# Mutating a minibinder against a peptidyl-prolyl isomerase

The starting design was a 78-residue minibinder that rested two helices against a eukaryotic peptidyl-prolyl cis-trans isomerase. All structures and outcomes described here were computational predictions, not experimental measurements.

Target sequence: MSQVRASHLLIKHSGSRRPASWKDPDGNEIRARSRDQAVQILQTLRSQISGPEDFANLAAQHSDCSSARNGGDLGPFGPGQMMKPFEDATRALQIGEISGVVDTDSGVHIILRTG

Starting binder sequence: QRIEIKNFKNYDEVLQWIYRFMEKAFKLSPEERSYLNEEYFEEFKRKVESLPLSEADKERLIKIFRSAFDDHPFMFGQ

The predicted pose of the binder on its target:
Amino acid sequence: MSQVRASHLLIKHSGSRRPASWKDPDGNEIRARSRDQAVQILQTLRSQISGPEDFANLAAQHSDCSSARNGGDLGPFGPGQMMKPFEDATRALQIGEISGVVDTDSGVHIILRTG
Amino acid sequence: QRIEIKNFKNYDEVLQWIYRFMEKAFKLSPEERSYLNEEYFEEFKRKVESLPLSEADKERLIKIFRSAFDDHPFMFGQ
């Protein structure tokens, strides 16, 4: 399989493998958030996205992944370099397409495929 | 290509460096960032621990970087 490229916006919650982030290093907000609340936050954010600039701006503001500092851009990745649900969801997208909610051990994501 | 851990002067310099690290690390290919391992983290920690900062400030900076650093494994091999 070839390399792909994606951006994502991650919302962590109390069930996340590591319930802390660059923006919540003590995990106080993340540990207080249920998975359902994280999904709800993510769906609200997704409804505000009409293009890749919106995605990047919202990822920079809200994502619990350190890729937030680069608009959610993860760069290129090859087979086996991401968790399987994340990789599978990315490969199922057309370039420019945004996923629905993707659930991984890290939390809940929306994914924008960019290459 | 390598993200070098600089000699820091103060808290704000460390914090801004962490933000630049977050920005730069995702631009590296998996092969290019293979050195981003526990030894690299320990080098960062040693440089922060040597600064004339309170123990609370040192702990906070190290915790912020640990969170940023652990997010970067691209969820591979966790």

From binder helix 1, Y19 and M22 lay against target W22 and R69, while F26 covered target S66, S67 and L74. Binder helix 4 followed the target's loops, with R60 and K63 forming salt bridges to target D26, D70 to target R18, and D71 to target K12 and R18.

Every mutation below was in the binder. Each variant was compared with the parent sequence, meaning the best design up to that point.

## M22S and S67I

The M22S and S67I variant ranked far worse than the parent sequence. Binder M22 had packed against target W22, S66 and R69, and binder S67 against target S21. The variant could not be placed reliably on the target, and neither mutation could be blamed alone.

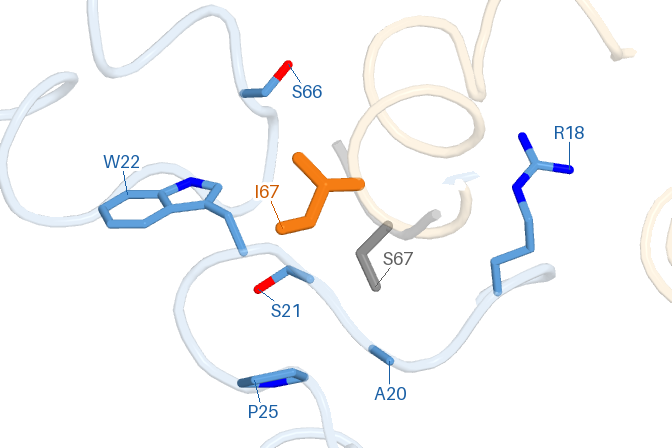
S67I near target A20, S21 and P25, with the old side chain gray, the new one orange and target residues blue. Throughout, dashed lines are the polar contacts of just the one model drawn; the description keeps to bonds found in a majority of the models.

## M22Y

M22Y was predicted to impair binding severely. No trustworthy pose emerged, but a rigid aromatic ring may have fitted poorly where flexible methionine had lain among target W22, S66 and R69.

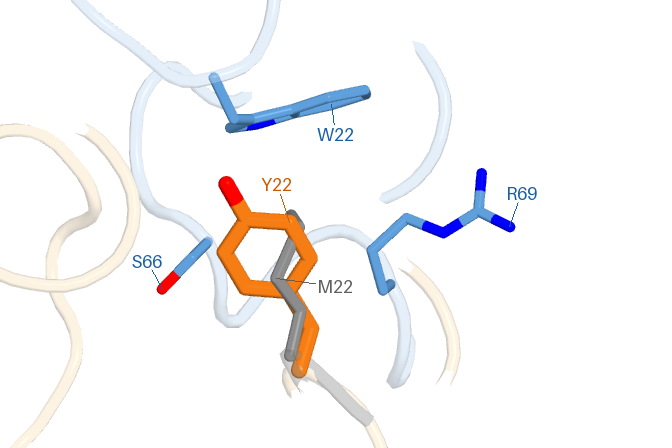
M22Y laid onto the earlier design's pose, beside target W22, S66 and R69.

## E23D and D71L

Together, E23D and D71L came out far behind in the prediction, with the binding mode unresolved. Binder E23 had only grazed target R69 and N70, whereas binder D71 had paired with target K12 and R18 and hydrogen-bonded to the backbone of target S66. Leucine can do neither, making D71L the likelier culprit, though it was not tested alone.

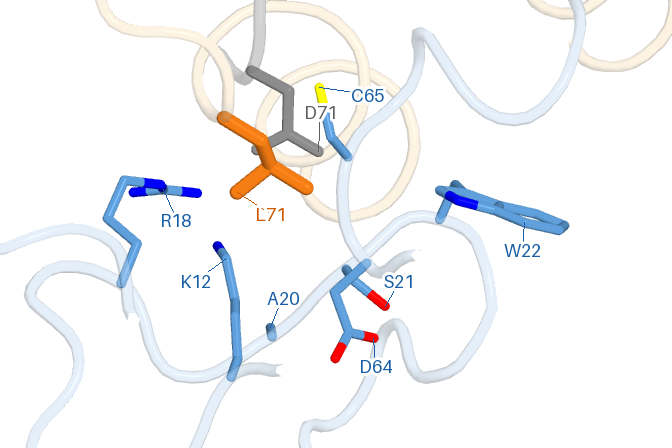
D71L near target K12, R18 and C65.

## A68G

The calculation strongly disfavored A68G and gave no dependable pose. Binder A68 had hydrogen-bonded to target S66 through its backbone, which glycine retains. The cost may instead have come from glycine's flexibility loosening helix 4.

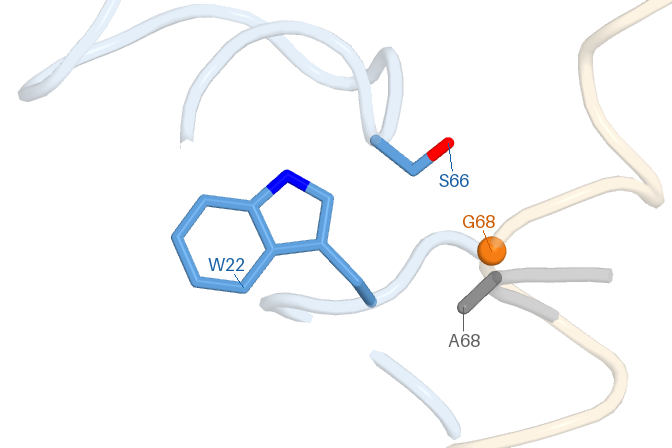
A68G laid onto the earlier design's pose, near target W22 and S66.

## S67W and D71E

S67W with D71E scored far below the parent sequence, and its placement was uncertain. Tryptophan may have been too bulky beside target S21. Alternatively, glutamate kept the charge of binder D71 but may have carried it too far out for the bonds to target K12, R18 and S66.

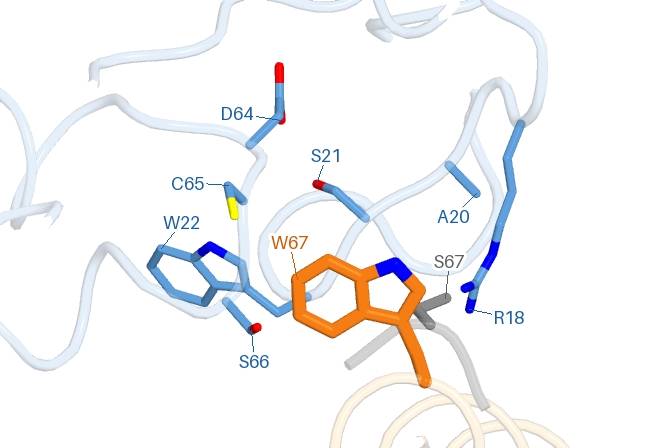
S67W near target R18, A20, S21 and W22.

## R60M and F76L

R60M plus F76L ranked worse, again without a reliable pose. Methionine could not reproduce the salt bridge from binder R60 to target D26, and binder F76 had only brushed target Q81 and M82. Either change could have mattered. The starting design remained the parent sequence.

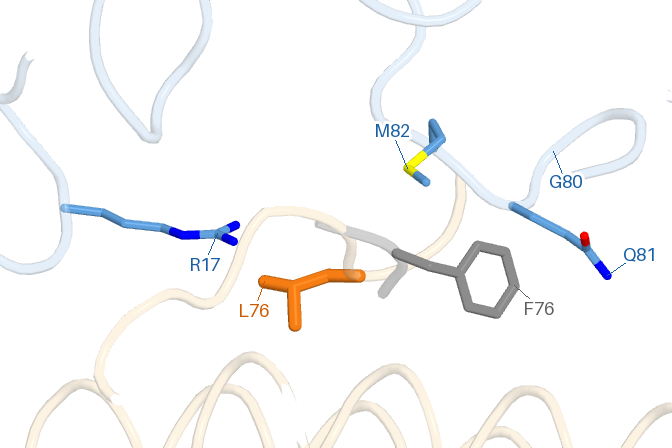
F76L near target R17, Q81 and M82.

## I64L and S67I

The combination of I64L and S67I was predicted to improve binding, and both were carried forward. Binder residue 64 switched from target P25 to W22, while I67 extended serine's contact with target S21 to A20 and P25. Nonpolar side chains plausibly suited this loop's alanine, proline and tryptophan.

Binder D71 gained packing and another hydrogen bond with target S66 but lost its salt bridge to target K12. Binder R60 also let go of target D26. Evidently S67I, part of the first variant, was acceptable with a different partner.

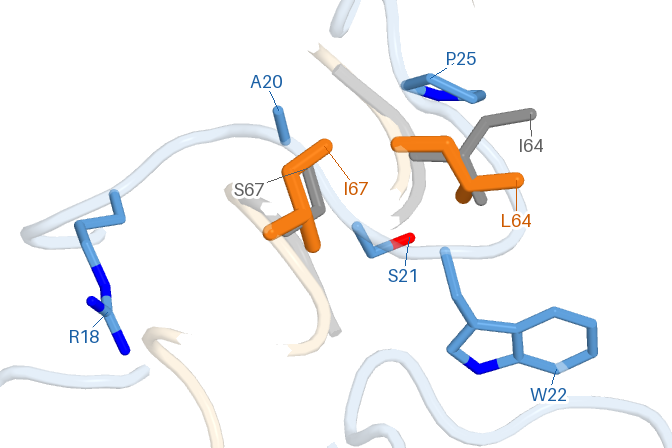
S67I and I64L beside target A20, S21, W22 and P25.

## K27F and F69L

K27F with F69L came out ahead in the prediction and became the parent sequence. Binder K27 had scarcely reached target N70, but F27 packed on target D73 and G75. Glycine leaves backbone exposed for a flat ring to cover, which may explain the gain. Binder residue 69 made no persistent target contact before or after, though an indirect contribution remained possible.

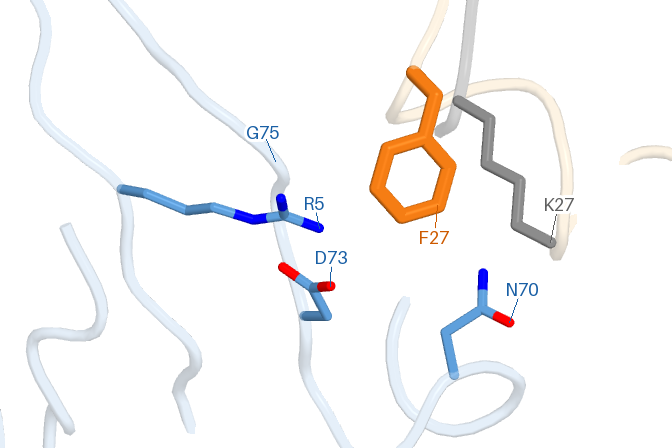
K27F near target N70, D73 and G75.

## S34A and Y35G

The calculation favored S34A with Y35G, and both were kept. Neither position, in binder helix 2, held a lasting contact with the target in either form, and binder F26 lost its packing on target S66. The contacts did not explain the gain.

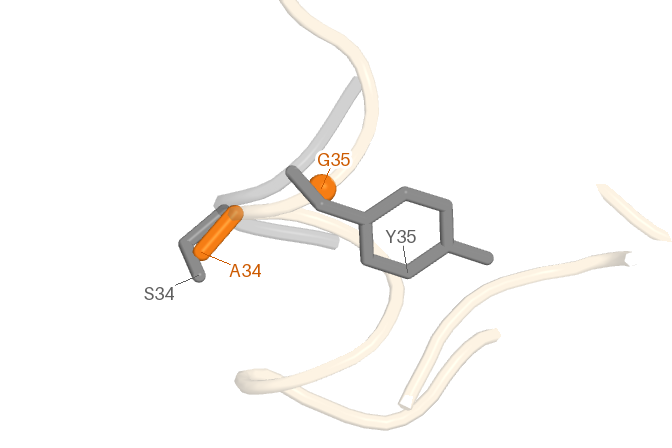
S34A and Y35G, with no target residue close enough to draw.

## E23D and F27I

Pairing E23D with F27I ranked far worse. By this stage binder E23 packed on target R69, formed a salt bridge with it, and hydrogen-bonded through its backbone to target N70. The shorter aspartate kept only the salt bridge, and I27 lost the ring's contacts with target D73 and G75.

The pose shifted, bringing new contacts with target G75, P76 and Q81 while binder K63, L64 and I67 lost packing around target W22 and P25. Changes on one helix had apparently unseated the other.

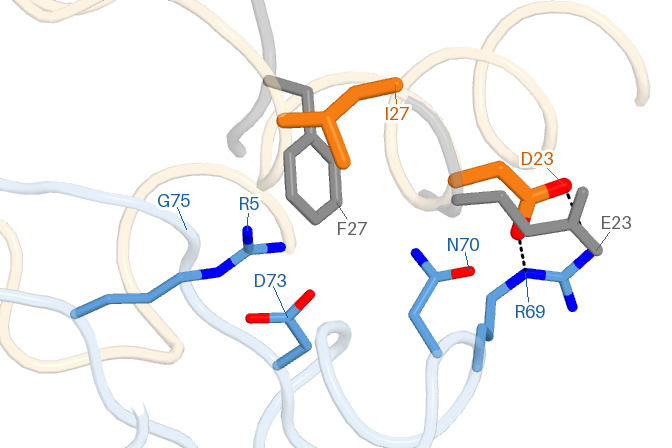
E23D and F27I near target R69, N70, D73 and G75.

## P73K

P73K scored above the parent sequence and was retained. Neither residue touched the target consistently, yet binder I67 gained packing on target R18 and A20. Binder D71 recovered its salt bridge to target K12 while giving up a hydrogen bond to target S66. Proline lacks the backbone NH that helices use for hydrogen bonding, so removing it may have let helix 4 settle differently.

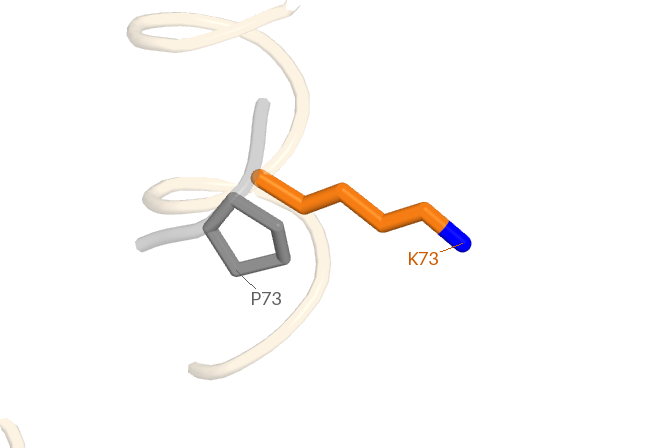
P73K, with no target residue near enough to be shown.

## F74D and M75Y

F74D and M75Y together were predicted to impair binding. Binder F74 had packed on target R17, and aspartate instead formed salt bridges with target R17 and R18. Binder M75 had nestled among target H8, M82, F86 and H109. Tyrosine added contacts with target C65, L74 and M83 but lost the backbone hydrogen bond to M83.

Binder I67 also lost its packing on target R18 and A20. The larger ring may have displaced the backbone, and exposed salt bridges often yield little because they compete with water.

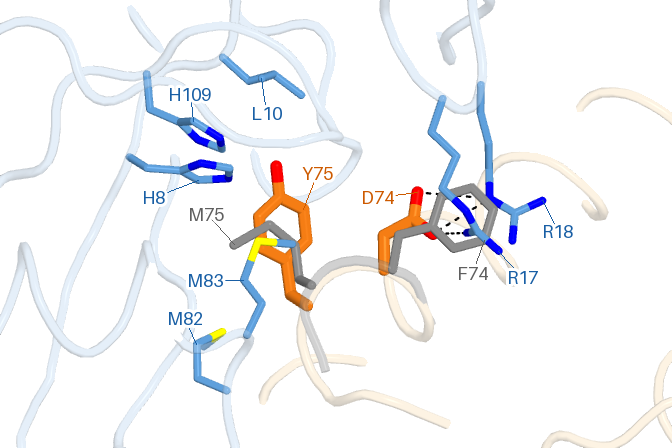
M75Y and F74D near target H8, R17, R18, M82, M83 and H109.

## M22S and H72V

M22S with H72V ranked better and became the parent sequence. Binder S22 still packed on target S66 and R69 but no longer reached target W22, and binder residue 72 had no stable target contact in either form. Binder L64 moved from target W22 to P25, while binder F26 and D71 regained contacts with target S66.

A small residue may have let helix 1 sit closer, although H72V could equally have contributed. M22S had fared badly alongside S67I in the starting design, so its effect seemed to depend on the surrounding sequence.

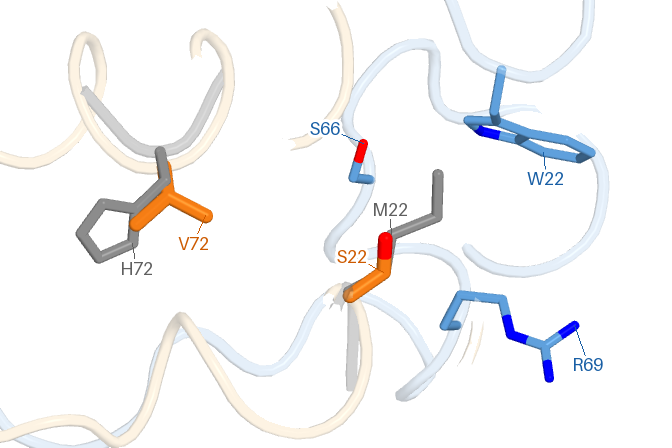
M22S beside target W22, S66 and R69.

## F76L

On its own, F76L came out far behind in the prediction. Binder F76 now packed on target M82, whereas leucine only skimmed target Q81, M82 and M83. Binder R66 lost contact with target R18, and binder Q78 lost its backbone hydrogen bond to target R17. The ring, which packs well against methionine, probably steadied the binder's C-terminal end. This also suggested a reason for the earlier result with R60M.

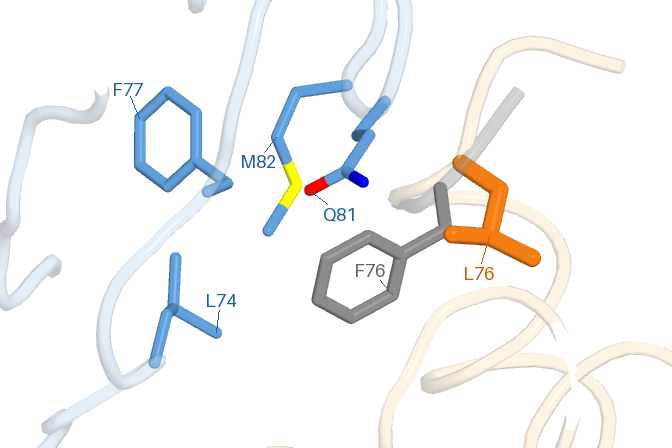
F76L near target F77, Q81 and M82.

## F26M and R33M

F26M combined with R33M was heavily disfavored by the calculation. Binder F26 had spanned target C65, S66, S67 and L74, but methionine reached only S67 and L74. Binder residue 33 lost a glancing contact with target Q81. Losing the broad aromatic surface was the more plausible cause, though the mutations were not separated.

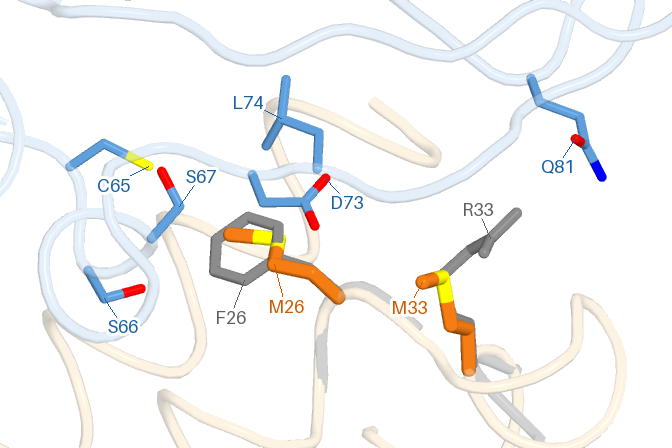
F26M and R33M near target C65, S66, S67, L74 and Q81.

## K63M and D70N

K63M with D70N scored below the parent sequence. Binder M63 still packed on target P25 and binder N70 on target R18, but the salt bridges to target D26 and R18 disappeared. Binder R66 and Q78 also lost their contacts with target R18 and R17. Since the mutated positions kept their packing, charge probably mattered at one or both.

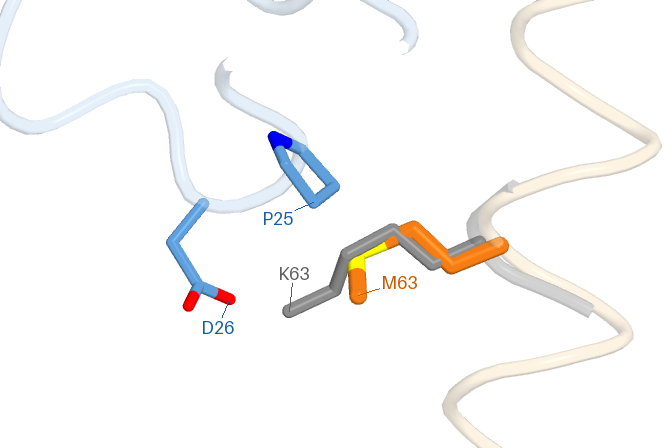
K63M beside target P25 and D26.

## The best design

The M22S and H72V variant was best overall and ranked far better than the starting design, with a confidently predicted interface. It carried M22S, K27F, S34A, Y35G, I64L, S67I, F69L, H72V and P73K.

Final binder sequence: QRIEIKNFKNYDEVLQWIYRFSEKAFFLSPEERAGLNEEYFEEFKRKVESLPLSEADKERLIKLFRIALDDVKFMFGQ

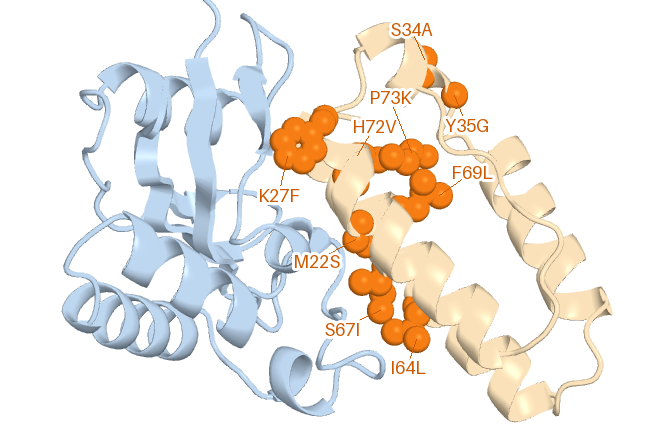
The final complex, with the target pale blue, the binder pale orange and side chains that differ from the start as orange spheres.

## What this target wants from a binder

The predictions favored aromatic rings at binder 26, over target C65 to S67 and L74, at binder 27, over target D73 and G75, and at binder 76, against target M82. They favored aliphatic side chains at binder 64 and 67, along the target loop from A20 to P25. The preferred designs also kept binder M75 among target H8, M82, M83, F86 and H109, and binder F74 on target R17.

Around this packing, the predictions favored complementary charges: binder E23 with target R69, binder K63 with target D26, binder D70 with target R18, and binder D71 with target K12.

The clearest things to avoid, each tested alone, were tyrosine at binder 22, glycine at 68, proline at 73 and leucine at 76. Variants that neutralized or resized the paired charges were also disfavored, although those mutations always came in pairs.